# Varying a nanobody against a SpoVT-AbrB domain protein

The target is a SpoVT-AbrB domain-containing protein from the archaeal family Thermoproteaceae, and the sequence shown may be just one domain of it.

Target sequence: MRRRGAVGFLVTELPYRVKVYSNFQVLIPASLVRALDIVNLRYVNITFRFNGVTETIEGARLLRTRHTDSRQFTIPKELREKYGIRPGDYIEIISIKPL

Starting nanobody: QVQLVESGGGLVQAGGSLRLSCAASGRIFGIHAMGWYRQAPGKQRELVAAITDGGSNGYGDFVKGRFTISRGNAKNTVYLQMNSLSVEDTAVYYCAAIAVVPDEDDPSSLVEKHYWGQGTQVTVSS

Residues are numbered sequentially along each chain, not by an antibody scheme. The site on the target includes a loop from A6 to V11, strand residues such as K19, Y21, L27, Q72 and Y90, the neighbours P29 and A30, and a loop carrying T65 and R66.

Every structure and every rise or fall in binding is a computed prediction, unchecked by experiment. Each round mutates the running best, which at first is the starting nanobody.

## Round 1

Q: What does the bulkier side chain of A50I do in CDR2?

A: Computed binding goes down, so the starting design remains the running best. A50 rests against target F9, whereas I50 cannot be placed reliably. Crowding is a plausible cause, but there are no dependable new contacts to confirm it.

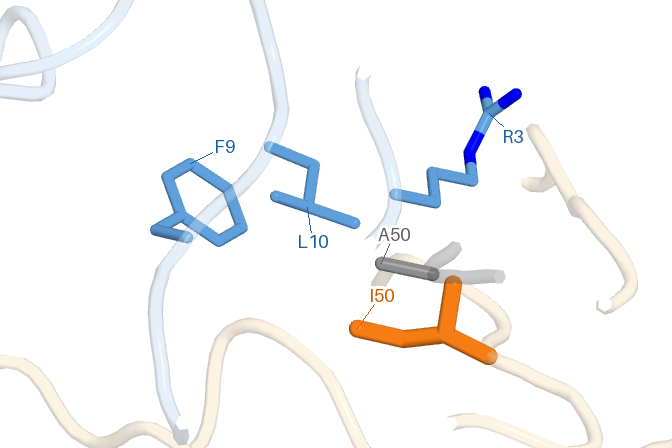
A50I is shown near target F9 and L10, with the old side chain gray, the new one orange and target residues blue. These views use one predicted model apiece and draw its polar contacts as dashes; the description keeps to bonds found in a majority of the models.

## Round 2

Q: How does the nanobody fare with H32I and A33N together in CDR1?

A: The pair is expected to enhance affinity, and both mutations are kept. H32 hydrogen-bonds to target Y16, while I32 lies against target V11 and P29. A33 only grazes target F9, while N33 packs against it and hydrogen-bonds to its backbone.

The pose also shifts. Among other changes, binder E112 gains a hydrogen bond to the backbone of target A30, and binder D53 loses its salt bridge to target K19. Neither mutation can be credited alone.

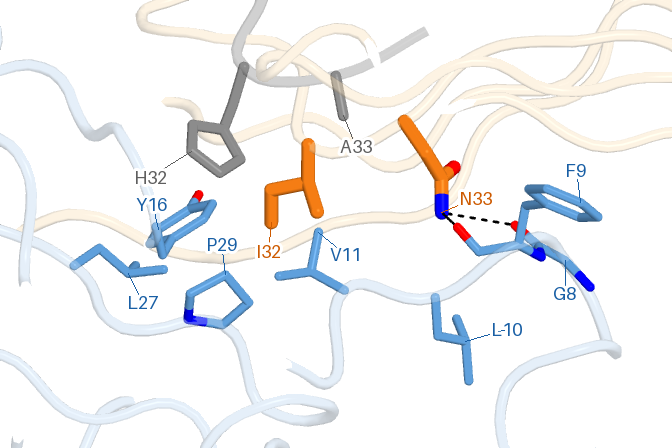
H32I and A33N are shown with target F9, V11, Y16 and P29.

## Round 3

Q: What comes of exchanging a hydroxyl for a hydrophobic group with S109L in CDR3?

A: Computed binding goes up, and L109 joins the running best. Serine's hydrogen bond to target Q72 gives way to packing against target T65 and Q72, which may cover this patch better. Elsewhere, binder D103 meets target T65, and binder K75 no longer sits near the similarly charged target R17.

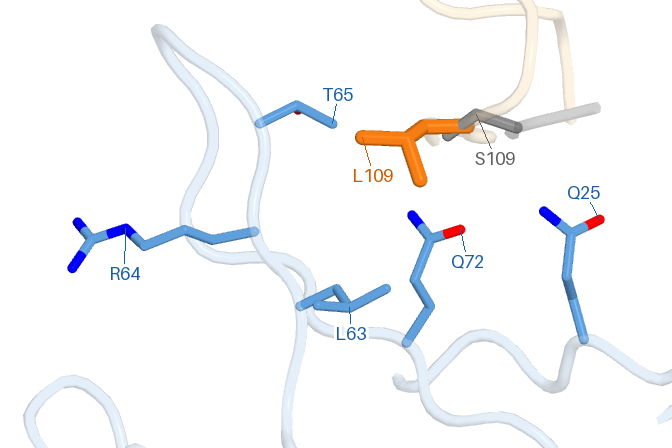
S109L appears beside target T65 and Q72.

## Round 4

Q: Does an aromatic ring suit CDR1 in N33F?

A: The mutation is expected to reduce affinity, so N33 stays. The ring lies on target V7 and G8, giving up asparagine's packing and backbone hydrogen bond with target F9. Binder I32 also loses target P29. Phenylalanine's side chain cannot replace that bond, and its size probably disturbs the fit.

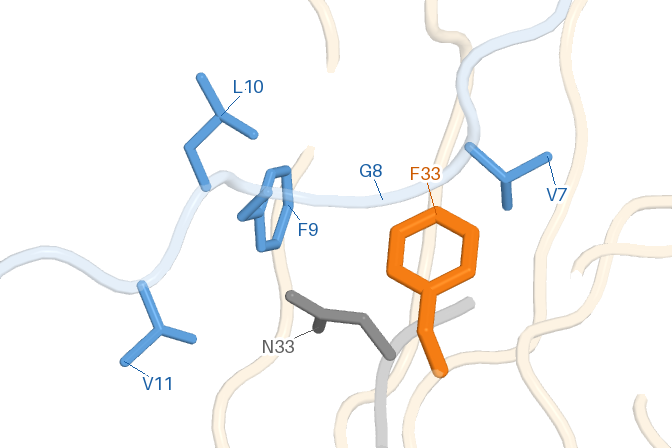
N33F is drawn with target V7, G8 and F9.

## Round 5

Q: V111I adds one carbon in CDR3. Does it matter?

A: Computed binding is essentially unchanged, and V111 is retained. Both side chains touch target T65 and T68, so the extra carbon finds no new partner.

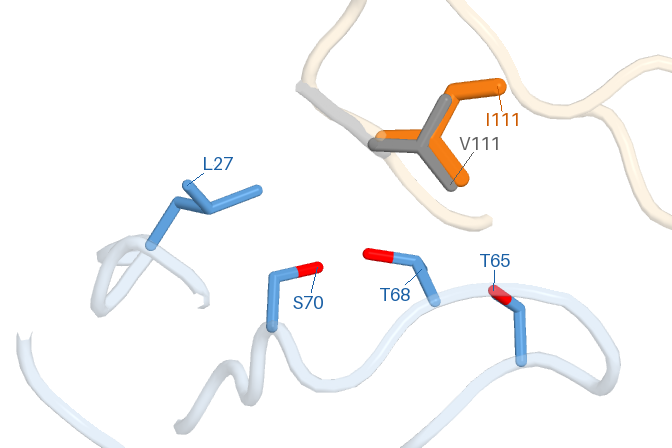
V111I is shown beside target T65 and T68.

## Round 6

Q: What happens when N57W puts a large ring in CDR2?

A: Expected affinity stays about level, and the mutation is set aside. N57 has no consistent contact with the target, while W57 leans on target R3. An added contact does not necessarily bring a predicted gain.

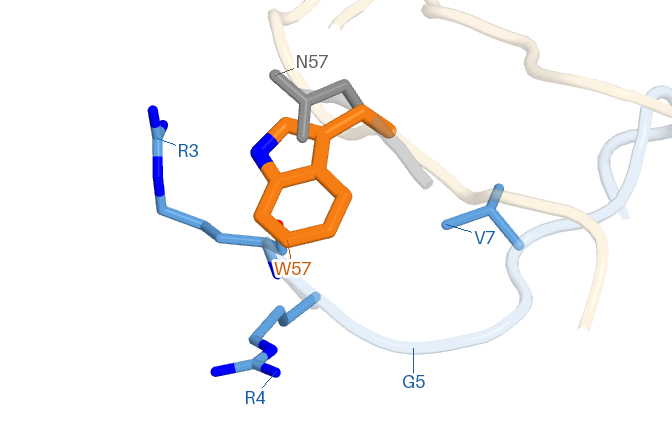
N57W appears with target R3, R4, G5 and V7.

## Round 7

Q: How does CDR1 respond to the smaller hydrophobic residue of F29L?

A: Computed binding rises, making this the running best. By this stage F29 only brushes target K19 and Y21. L29 settles against Y21 and restores a backbone hydrogen bond to K19 that the starting design has. Binder L110 also gains packing with target L27 and Q72. Leucine may let the loop seat more closely.

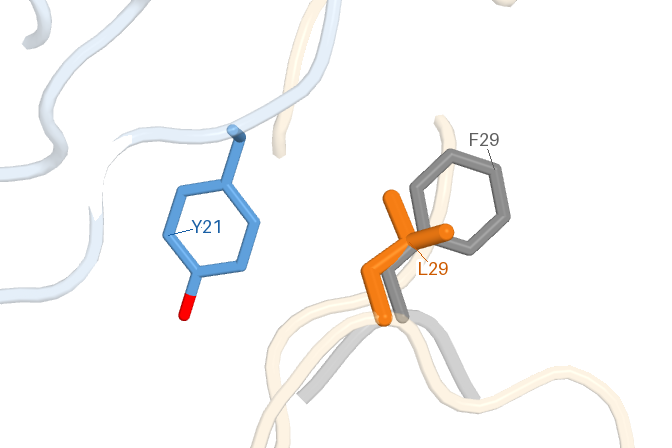
F29L is drawn next to target Y21.

## Round 8

Q: What is the effect of removing a CDR2 charge with D53V?

A: Computed binding hardly moves, so D53 remains. Aspartate both hydrogen-bonds to and packs against target Y90, and valine keeps only the packing. This suggests that the hydrogen bond brings little net benefit.

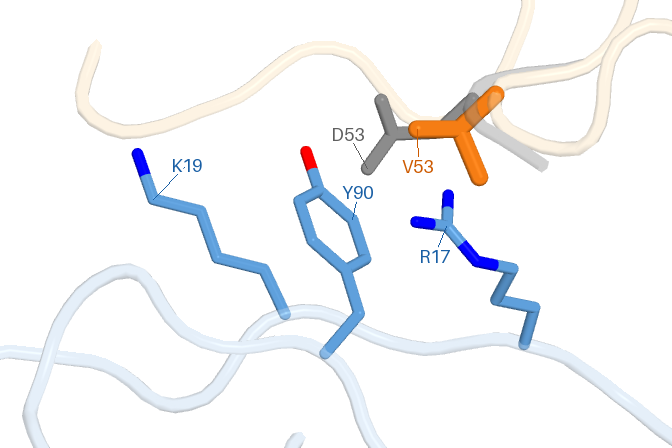
D53V is shown with target R17, K19 and Y90.

## Round 9

Q: G30W swaps the smallest residue for the largest in CDR1. What follows?

A: Computed binding falls sharply, and G30 is kept. Glycine scarcely reaches target Y21, while tryptophan contacts target K19, Y21 and L27. However, binder L29 loses its backbone hydrogen bond to K19, and binder V100 moves from Y21 to L27. The ring seems to gain its contacts at its neighbours' expense.

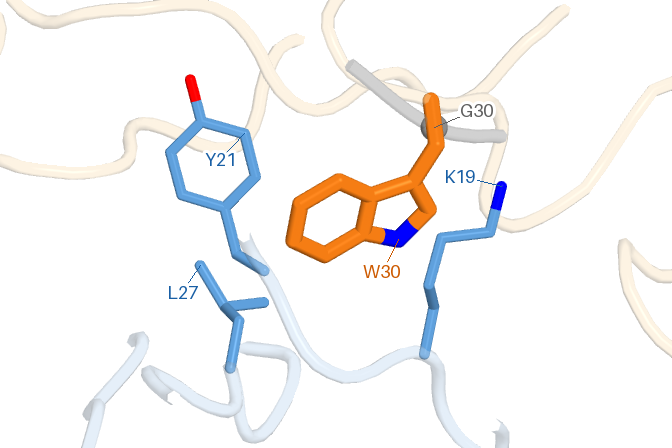
G30W appears among target K19, Y21 and L27.

## Round 10

Q: How does E112W, from acidic to aromatic, fare in CDR3?

A: It is expected to reduce affinity greatly and is dropped. E112 hydrogen-bonds to the backbone of target A30 and touches A30 and S70. W112 rests on target L27 and P29 instead, without that bond. Binder L29, I32 and L110 each lose a contact too, suggesting a disturbance that spreads across both CDR1 and CDR3.

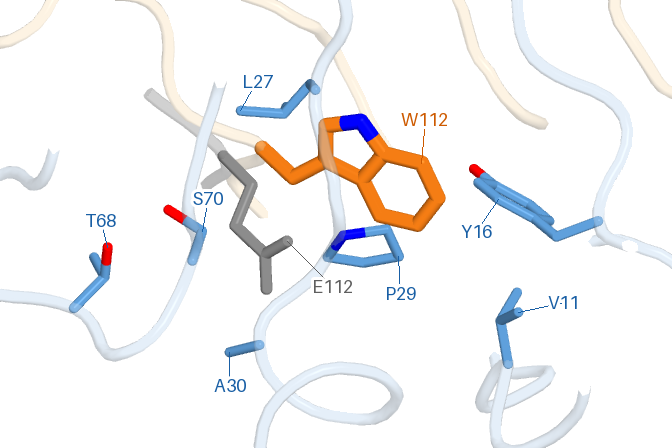
E112W is drawn with target L27, P29, A30 and S70.

## Round 11

Q: What results from combining G30F in CDR1 with G54A in CDR2?

A: Computed binding goes down, and neither mutation is carried forward. Where G30 grazes target Y21, F30 presses on target K19, Y21 and Y90. G54 skims target R17, and A54 has no stable contact. The pose shifts, binder L29 loses its bond to target K19, and binder L109 leaves target T65. Bulk at position 30 is a reasonable suspect, but the two effects are not separated.

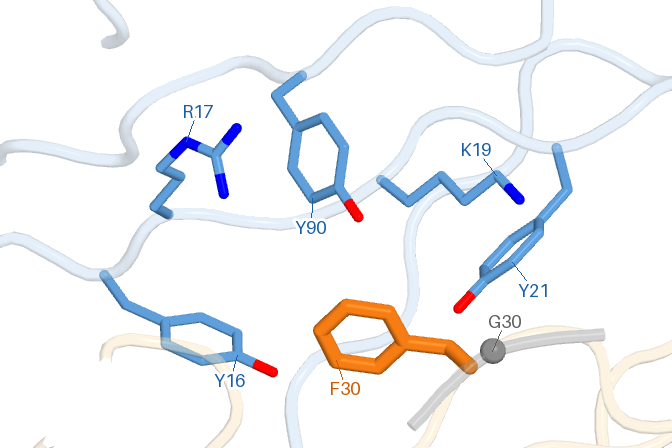
G30F is shown near target K19, Y21 and Y90.

## Round 12

Q: What does a shorter polar side chain, N33S, do in CDR1?

A: It is expected to enhance affinity, so S33 enters the running best. Like asparagine, serine packs against target F9 and hydrogen-bonds to its backbone, and binder L47 now reaches target A6. Serine may make the same bond with less crowding, though such similar contacts do not fully explain the gain.

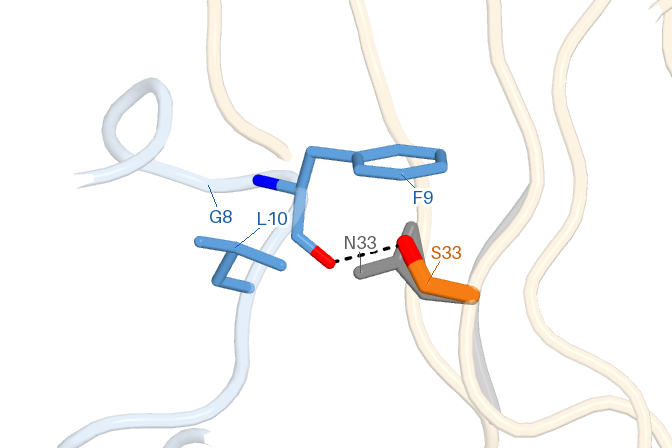
N33S appears beside target G8, F9 and L10.

## Round 13

Q: Does A97Y, at the base of CDR3, change the picture?

A: Predicted affinity is about the same, and A97 stays. Alanine and tyrosine both make only glancing contact with target F9, so the ring adds little to the interface. Binder L47 loses its packing with F9, at no evident cost.

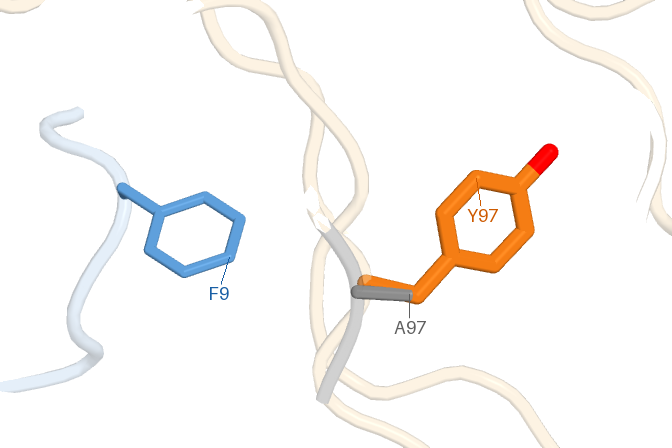
A97Y is drawn with target F9.

## Round 14

Q: S33Y keeps a hydroxyl in CDR1 but mounts it on a ring. How does that fare?

A: Computed binding drops steeply, and S33 is retained. Tyrosine still touches target F9 but lacks serine's hydrogen bond to its backbone. Binder A96 and I98 lose F9, and binder L47 loses target A6. The ring probably carries the hydroxyl too far out and disrupts the surrounding packing.

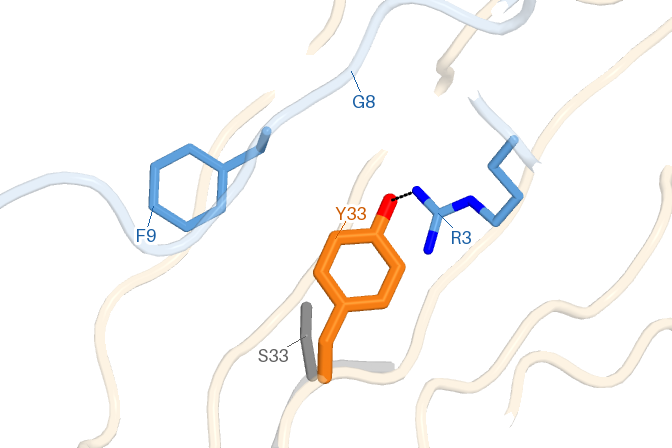
S33Y is shown with target R3, G8 and F9.

## Round 15

Q: What about a compact branched side chain in CDR1, with G30V?

A: A large reduction in affinity is expected, so G30 stays. Valine contacts target K19 in place of glycine's light touch on target Y21. Binder L29 again loses its backbone hydrogen bond, binder V100 slides from Y21 to target L27, and binder L47 leaves target F9. The loop may need glycine's small size or its backbone flexibility.

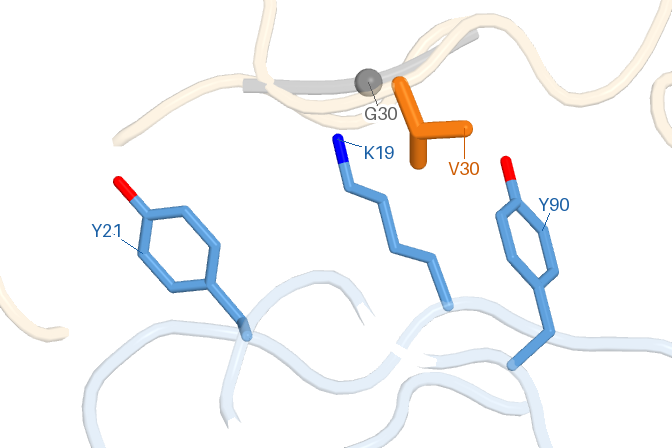
G30V appears near target K19, Y21 and Y90.

## Round 16

Q: What happens when D105N neutralizes a CDR3 charge?

A: Computed binding holds roughly steady, and D105 is kept. Its salt bridge with target R66 dwindles to a faint contact with asparagine. Salt bridges often contribute little when water competes for the charges, which may apply here.

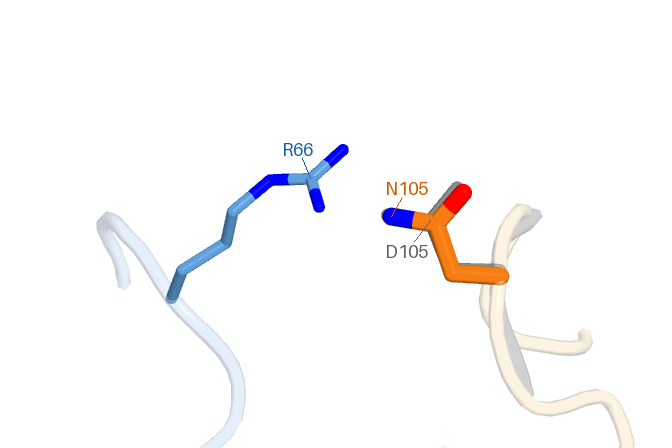
D105N is drawn beside target R66.

## What the target wants from a binder

The overall best is the design from round 12, with far higher computed binding than the start and a confidently predicted interface. It carries F29L, H32I, A33S (by way of N33) and S109L.

Final nanobody: QVQLVESGGGLVQAGGSLRLSCAASGRILGIISMGWYRQAPGKQRELVAAITDGGSNGYGDFVKGRFTISRGNAKNTVYLQMNSLSVEDTAVYYCAAIAVVPDEDDPSLLVEKHYWGQGTQVTVSS

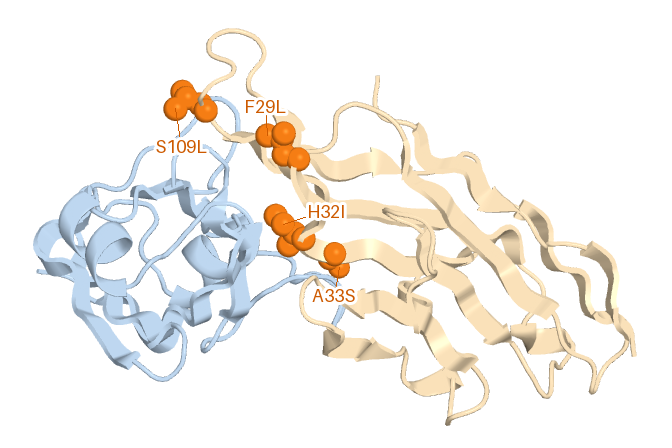
The final complex shows the target in pale blue and the binder in pale orange, with side chains that differ from the start as orange spheres.

The predictions favor a binder that surrounds target F9, here with Y37, L47, A50, A96 and I98, and places a small polar residue at position 33 to hydrogen-bond with the F9 backbone. Serine does best among those tried. In CDR1 they also favor leucine at 29 against target Y21 and glycine at 30. Isoleucine at 32 fits against target P29, although it is never tested alone.

In CDR3, the favored design has leucine at 109 against target T65, L110 among target Y21, Q25, L27 and Q72, and E112 hydrogen-bonding to the backbone of target A30. The mutations tried at binder positions 53, 57, 97, 105 and 111 make little predicted difference.

The predictions argue against branched or aromatic side chains at 30, aromatic rings at 33, isoleucine at 50 and tryptophan at 112. Above all, they disfavor added bulk that costs a hydrogen bond involving either partner's backbone.